# Nanobody replacements against a Clostridium TIM barrel protein

The target is a xylose isomerase-like TIM barrel domain-containing protein from Clostridium.

Target sequence: MVVKIIIVTSLGVTVYIENNSIIDTINYKPDDLKIIFDRNPKAELLLDIAHIDSYEHLKEIINIKYPKCLHIADKHFSAKHEHLPIGEGDLDFELIFSQHLSNLEGRIILEVIGDNAVITNSKDKILKAILSAK

Starting nanobody, numbered sequentially: QVQLVETGGGLVQAGGSLRLSCAASGNISSRPISGWFRQAPGKQRELVAAIYWSDTLDYADSVKGRFTISRDNTKGSVYLQMNSLKPEDTAVYYCAAFEEPSPHGLTLYWGRGTQVTVSS

A model of the two together, with the target as the first chain:
């Protein structure tokens, strides 16, 4: 198993396993993620929203393991790997939080490249999407 | 971990009032964005009211003039006063808190919910 972010210790640390984009096939396919979580039931999903290729792809991942932490950025669905400021890609975050992640609790971490103003604007848009979910 | 606990739900007749309270069971930042959401059976969760860091308020159109969100900054408690209740207000009501532990991050907390039932 290739862990992209976290090494497990015997000290009771929670391991997070992140889904990859299509450019790195390890942990990309839902079937591969299912095998990993079936074999590691105590591991949690760190869901990177910018690694999905469609909302059906998102739904498949979430049905395998509901995430406890997000990495969030925008993307165009045509891009293989992209982390844009929120609002500059194709992702509908109101739809994501209302239809797929309505029960999310825990941390959201922005993986947006930019200065403080870009990051602040992106964070404000995500908060509005969560508060506007219905 | 932190748990938000809602109290004050119950059964009430249309036109009546209820006051919901939300308290944290652990440490949370002093002034998170806090809110009340509701979910009726078979429906998506929707925002009812929010109170921002600045004490700026936000309400769903369906509750404006009837519901009031407030915060007791000394206790860290958040309240929802619900007046002129209608059967369509029937739902599970959830308290939420949203804090900014870092420039790049948000932390979300949800309560377990309290049932509000408005009978005709």
């Amino acid at each position: 198993m290739v862990v992209k972010i976290i090494i497990v210790t015997s000290l009771g640390v929670t391991v997070y396993i992140e889904n990859n984009s299509i450019i790195d096939t390890i942990n990309y396919k839902p079937d591969d993620l299912k095998i990993i979580f079936d074999r590691n039931p105590k591991a949690e999903l760190l869901l990177d929203i910018a690694h999905i290729d469609s909302y059906e792809h998102l739904k498949e991942i979430i049905n395998i393991k509901y995430p406890k932490c997000l990495h969030i950025a925008d993307k165009h669905f045509s891009a293989k790997h992209e982390h844009l400021p929120i609002g500059e890609g194709d992702l509908d975050f109101e739809l994501i939080f209302s239809q797929h992640l309505s029960n999310l609790e825990g941390r959201i971490i922005l993986e947006v490249i930019g200065d403080n103003a870009v990051i602040t604007n992106s964070k404000d848009k995500i908060l509005k999407a969560i508060l506007s979910a219905k | 971990q932190v748990q938000l606990v809602e109290t004050g739900g119950g059964l009430v007749q249309a036109g009546g009032s209820l006051r919901l309270s939300c308290a944290a069971s652990g440490n949370i930042s002093s002034r998170p964005i806090s809110g009340w959401f509701r979910q009726a059976p078979g429906k998506q969760r929707e925002l009812v009211a929010a109170i921002y860091w600045s004490d700026t308020l936000d309400y769903a159109d369906s509750v404006k003039g009837r519901f009031t969100i407030s915060r007791d900054n000394t206790k860290g408690s958040v309240y929802l006063q619900m007046n002129s209740l209608k059967p369509e207000d029937t739902a599970v009501y959830y308290c939420a808190a949203f804090e900014e532990p870092s420039p790049h991050g948000l932390t979300l907390y949800w309560g377990r919910g309290t049932q509000v039932t408005v009978s005709s």

All structures and binding effects here come from a structure prediction model, so they are plausible estimates rather than measurements.

## Pro103 to Gln, Leu106 to Gln

Binder Pro103 hydrogen-bonds through its backbone to target Lys123. Binder Leu106 packs against that lysine and pairs backbones with target Ile108. What do two glutamines do?

Prediction: They greatly impair modelled binding, and no reliable pose emerges. Losing proline's rigidity and leucine's hydrophobic surface may unsettle the binder's CDR3 loop.

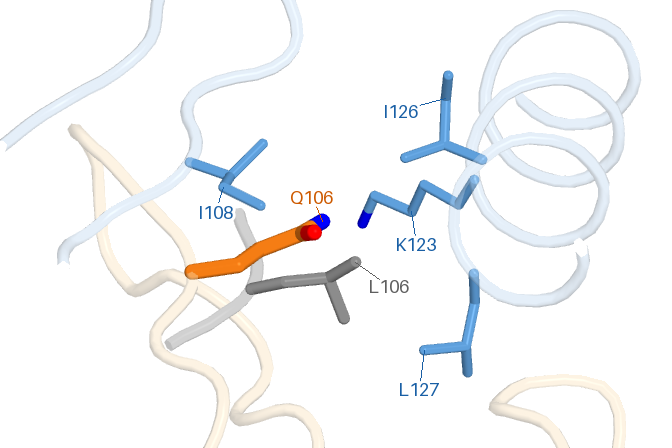
Leu106 to Gln near target Ile108 and Lys123, with the old side chain gray, the new orange and target residues blue. Only one of the repeated predictions is pictured each time, with dashes for its possible hydrogen bonds; some don't hold up in repeat predictions, and the text doesn't count them.

## His104 to Gly, Gly105 to Asn, Thr107 to His

Binder His104 touches target Ile119, Gly105 grazes target Ile108 and Lys123, and Thr107 meets target Arg107. How does this variant compare?

Prediction: Computed affinity is lower. Gly104 keeps a backbone bond to target Leu110 and His107 hydrogen-bonds to the arginine, but the pose shifts. Losing the Ile119 contact and two hydrogen bonds to target Lys123 may outweigh the gains.

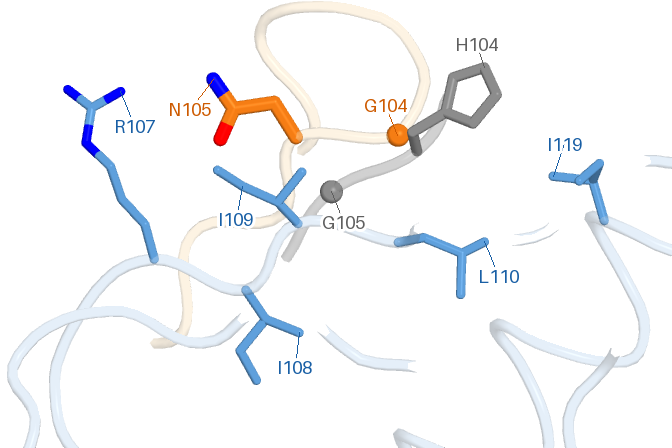
His104 to Gly and Gly105 to Asn near target Arg107, Leu110 and Ile119.

## Tyr52 to Trp, Phe98 to Asn, Ser102 to Asp

Binder Phe98 covers target Leu127, Ile130 and Leu131, sharing the last with Tyr52. Binder Ser102's backbone bonds to target Lys123. What follows from replacing all three?

Prediction: By the model, binding is far less likely, with no dependable placement. Polar asparagine probably suits this hydrophobic helix face poorly, though its effect is not isolated.

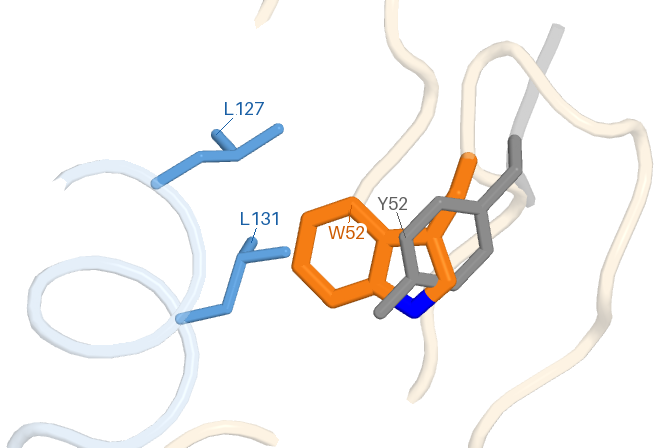
Tyr52 to Trp, overlaid on the earlier pose, near target Leu127 and Leu131.

## Ile33 to Tyr, Phe98 to Tyr, Leu108 to Val

Binder Ile33 and Phe98 share target Leu127, while Leu108 nestles among target Leu104, Ile108 and Ile130. How do two tyrosines and a valine fare?

Prediction: Modelled affinity is much lower, and the pose is uncertain. The tyrosines may crowd the helix while valine leaves a gap.

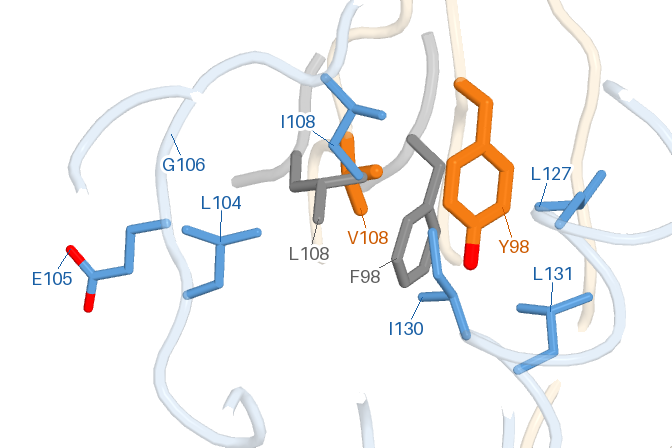
Leu108 to Val and Phe98 to Tyr near target Leu104, Ile108 and Ile130.

## Leu106 to Val, Leu108 to Val

These binder leucines pair backbones with target Ile108 and Gly106, and reach target Lys123 and Ile130, respectively. What does shortening them do?

Prediction: It is expected to impair binding severely. Both backbone bonds survive and Val106 adds target Leu127, but Val108 loses target Leu104 and Ile130. Side-chain reach apparently matters alongside backbone pairing.

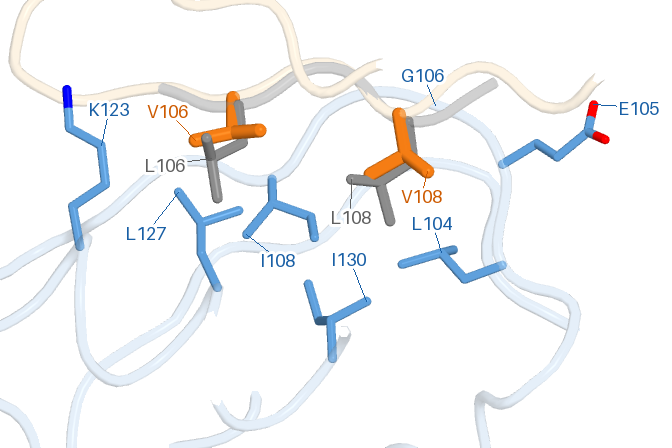
Leu106 to Val and Leu108 to Val near target Leu104, Leu127 and Ile130.

## His104 to Met, Leu106 to Met

Binder His104 and Leu106 rest against target Ile119 and Lys123. What happens with methionines?

Prediction: Computed affinity is far lower. The methionines add packing with target Leu110 and Ile108, but the binder moves, and its Phe98 leaves target Leu131. Long, flexible side chains may disturb the wider fit.

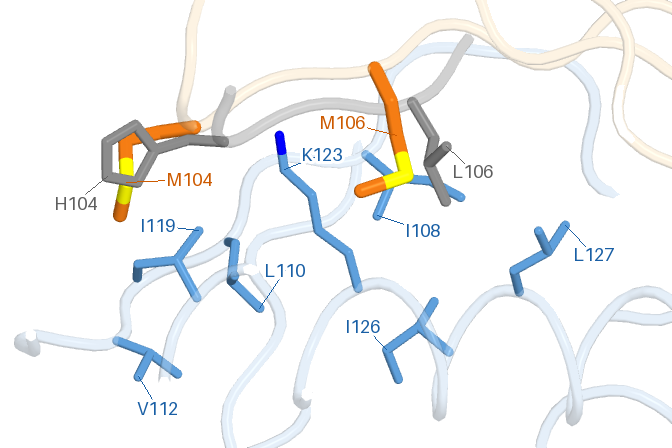
His104 to Met and Leu106 to Met near target Ile108, Leu110 and Ile119.

## Tyr52 to Leu, Ser102 to Arg, Gly105 to Pro

Binder Tyr52 touches target Leu131, binder Ser102 bonds to target Lys123, and Gly105 skims that lysine. How does the model respond?

Prediction: It finds binding much less likely and offers no trustworthy pose. Proline may distort the loop, and arginine may repel the lysine.

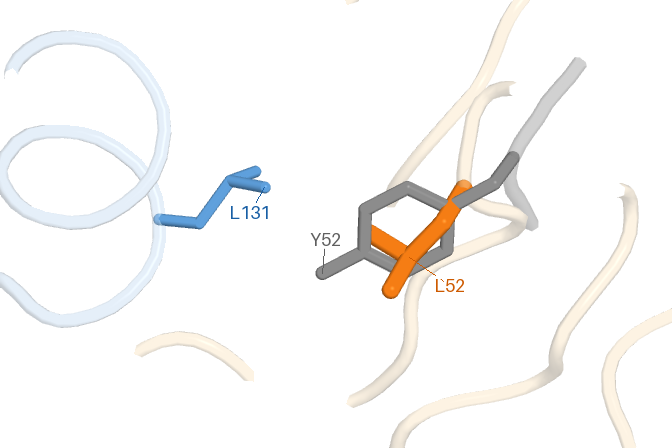
Tyr52 to Leu, overlaid on the earlier pose, beside target Leu131.

## Ser102 to Thr, Gly105 to Asp

Binder Ser102 reaches target Lys123 through its backbone, while Gly105 makes only glancing contact. What comes of adding a methyl group and a charge?

Prediction: Modelled affinity is lower, although Thr102 keeps the bond and Asp105 forms a salt bridge with target Arg107. The contacts do not explain the decline.

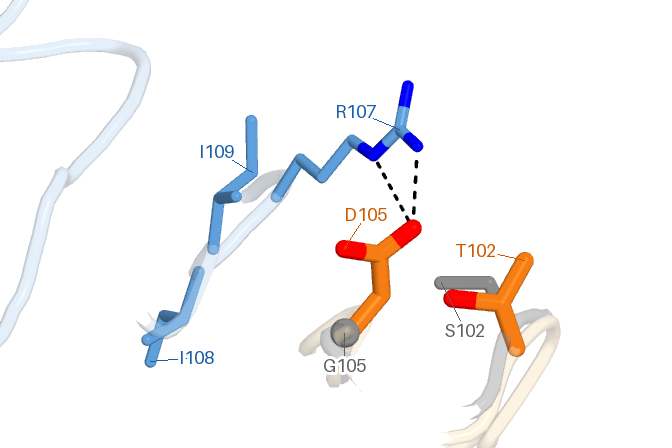
Gly105 to Asp and Ser102 to Thr with target Arg107, Ile108 and Ile109.

## Phe98 to Ile, Thr107 to His

Binder Phe98 spans target Leu127, Ile130 and Leu131, and Thr107 lies against target Arg107. How does this pair of replacements fare?

Prediction: It improves modelled binding, and the variant becomes the current lead. Ile98 retains both leucines, His107 meets target Gly106, and binder Arg45 and Leu106 gain packing with target Ser102 and Leu127. A smaller hydrophobic residue may let its neighbours settle closer, but neither replacement can be credited alone.

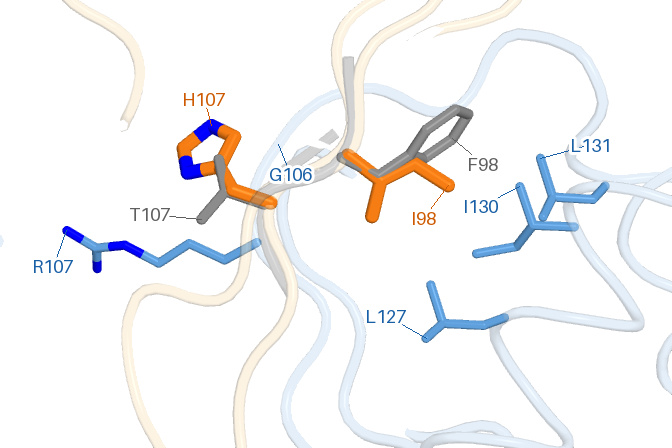
Phe98 to Ile and Thr107 to His near target Gly106, Leu127 and Leu131.

## Tyr52 to Arg, Ile98 to Val

Binder Tyr52 and Ile98 both touch target Leu131, and Ile98 also meets target Leu127. What does replacing them do?

Prediction: Expected affinity is about the same, so the current lead stays. Arg52 makes no lasting contact and Val98 keeps only Leu127, suggesting that these two contacts with Leu131 are dispensable.

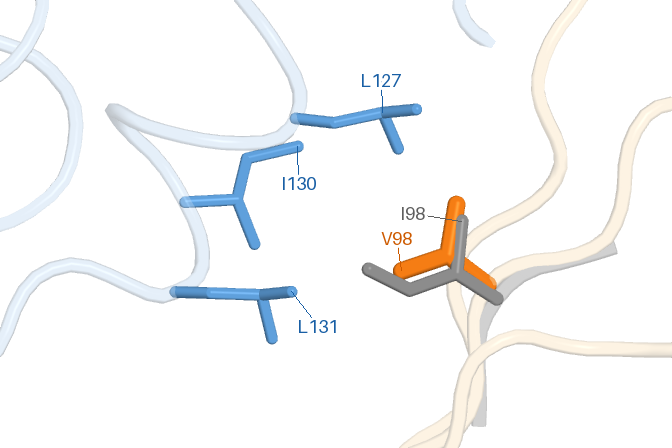
Ile98 to Val near target Leu127, Ile130 and Leu131.

## Tyr52 to Phe, Ser102 to Leu, Leu108 to Ser

Binder Tyr52 and Ser102 contact target Leu131 and Lys123, while Leu108 sits against target Ile108 and Ile130. How does this variant compare?

Prediction: The model rates it far less likely to bind and cannot place it reliably. Small, polar Ser108 probably leaves a hydrophobic patch uncovered, though the other replacements may contribute.

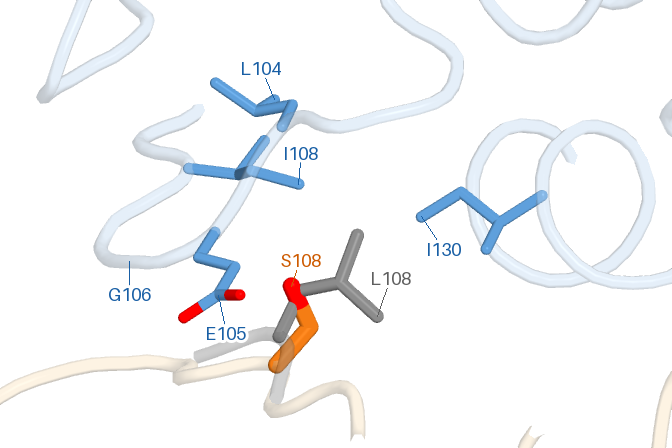
Leu108 to Ser, overlaid on the earlier pose, near target Ile108 and Ile130.

## Ile98 to Leu, His104 to Phe, His107 to Tyr

These binder positions touch target Leu127 and Leu131, Ile119, and Gly106, respectively. What do a leucine and two larger rings bring?

Prediction: Computed affinity is much lower. Leu98 trades target Leu131 for Ile130, Phe104 trades target Ile119 for Ile109, and Tyr107 adds target Arg107. Binder Leu108 loses target Ile108, so the extra bulk may unseat the loop.

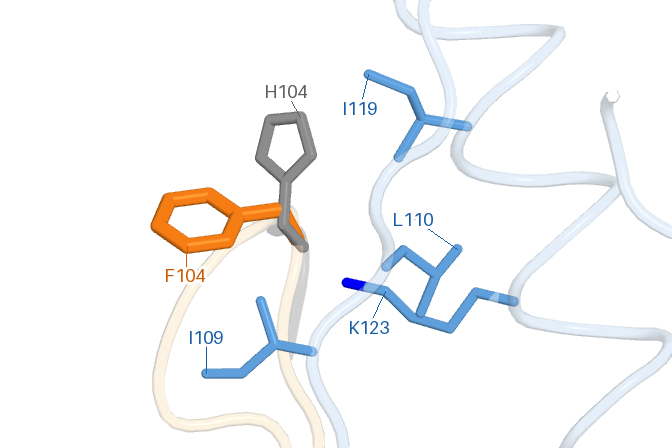
His104 to Phe near target Ile109, Leu110 and Ile119.

## His104 to Tyr, Gly105 to Ala, Leu108 to Ser

Binder His104 and Leu108 pair backbones with target Leu110 and Gly106, with Gly105 brushing the strand between them. What happens when all three change?

Prediction: Modelled binding is sharply impaired, leaving no credible pose. Tyrosine's bulk and serine's polarity could loosen both ends of this pairing.

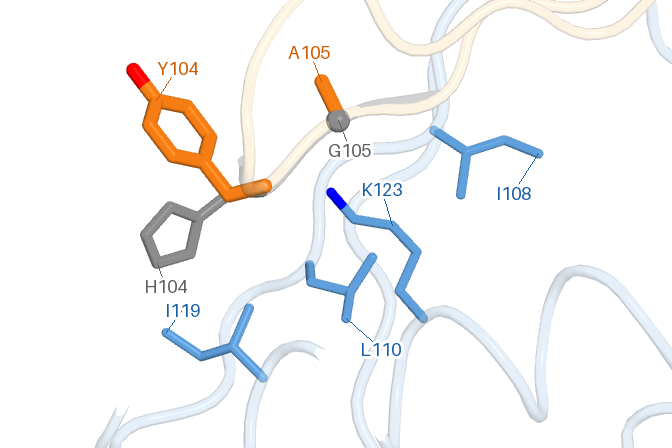
His104 to Tyr and Gly105 to Ala near target Ile108, Leu110 and Ile119.

## Ser102 to Lys, Leu106 to Gly

Binder Ser102 bonds to target Lys123, and Leu106 leans on target Lys123 and Leu127. How do lysine and glycine fare?

Prediction: Binding becomes much less likely by the model, which settles on no pose. Glycine presumably sacrifices packing and slackens the backbone, while lysine may add repulsion.

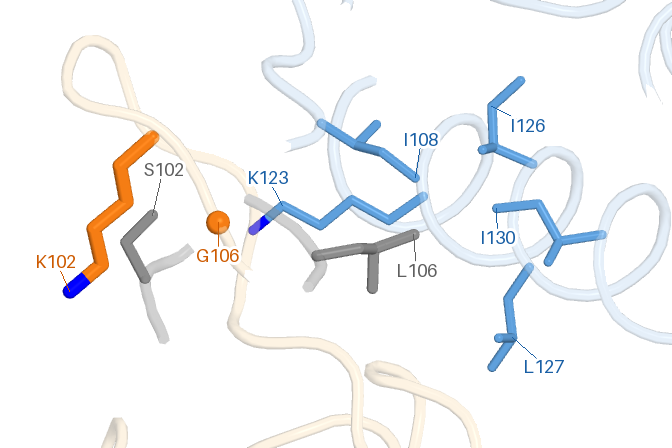
Leu106 to Gly and Ser102 to Lys near target Ile108, Lys123 and Leu127.

## Pro32 to Leu, Asp55 to Gly, Gly105 to Asn

Binder Pro32 in CDR1 and Asp55 in CDR2 lack stable target contacts, and Gly105 grazes target Ile108 and Lys123. What does changing them do?

Prediction: Computed affinity is higher, and all three replacements join the current lead. Leu32 reaches target Leu127, Gly55 stays unengaged, and Asn105 brushes target Arg107, Ile108 and Ile109. Binder Ile98 and Ser102 lose target Leu131 and Lys123, respectively. Extra hydrophobic cover on the helix may explain the gain, though no variant isolates it.

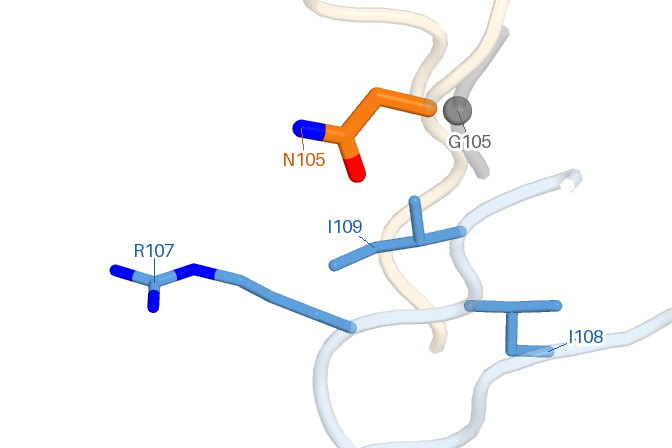
Gly105 to Asn beside target Arg107, Ile108 and Ile109.

## Ile33 to Met, His104 to Asn, Leu106 to Met

Binder Ile33 touches target Leu127 and Leu131, His104 meets target Ile119, and Leu106 meets target Lys123 and Leu127. Where does this variant land?

Prediction: Its modelled affinity is lower. Met106 gains target Ile108 and Ile126, but Asn104 loses Ile119, and binder positions 32, 33 and 106 all release Leu127. Uncovering these helix residues is a plausible cause.

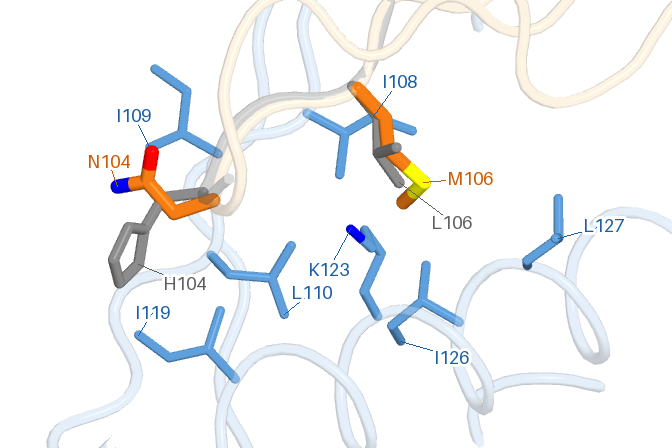
Leu106 to Met and His104 to Asn near target Ile119, Ile126 and Leu127.

## Ile98 to Trp, Glu100 to Tyr, His107 to Gln

Binder Ile98 and His107 touch target Leu127 and Gly106, while Glu100 forms a salt bridge with target Lys123. What do these replacements yield?

Prediction: They strongly impair computed binding, and the pose is unresolved. Tyrosine cannot preserve the charge pair, and tryptophan may be too bulky.

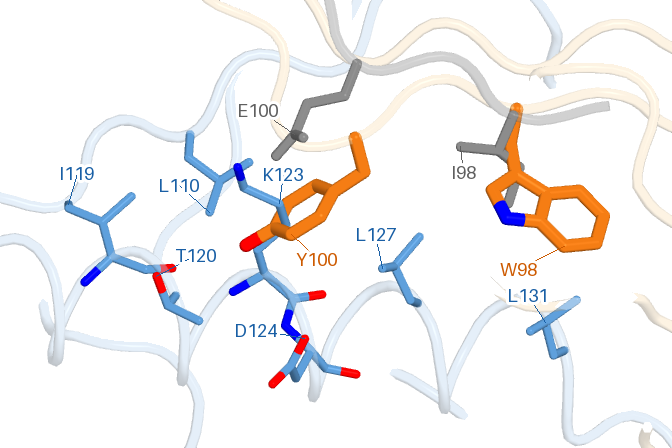
Glu100 to Tyr and Ile98 to Trp, overlaid on the earlier pose, near target Lys123 and Leu127.

## What this target wants

The design with the best predicted binding carries Pro32 to Leu, Asp55 to Gly, Phe98 to Ile, Gly105 to Asn and Thr107 to His, and its interface is modelled with confidence.

Final sequence: QVQLVETGGGLVQAGGSLRLSCAASGNISSRLISGWFRQAPGKQRELVAAIYWSGTLDYADSVKGRFTISRDNTKGSVYLQMNSLKPEDTAVYYCAAIEEPSPHNLHLYWGRGTQVTVSS

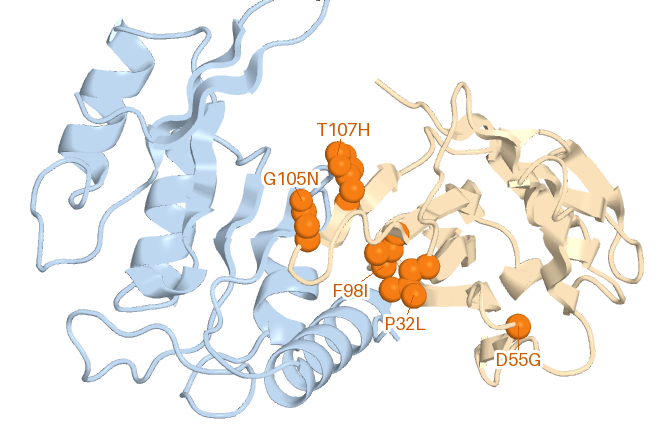
The final complex, with the target pale blue, the binder pale orange and replaced side chains as orange spheres.

The predictions favor a CDR3 that runs along the target's strand, with binder His104, Leu106 and Leu108 pairing backbones with target Leu110, Ile108 and Gly106. Their side chains appear to matter too: every variant replacing any of them has lower predicted affinity, although none changes alone.

On the target's helix, the model favors medium-sized aliphatic residues at binder positions 32, 33 and 98 around target Leu127, and acidic Glu100 opposite target Lys123. Binder Ile33, Phe37 and Leu47 cover target Leu131. The predictions argue against shortening either CDR3 leucine or making it polar and, more tentatively, against polar or very large residues at binder position 98. An added salt bridge or extra packing does not by itself ensure higher predicted affinity.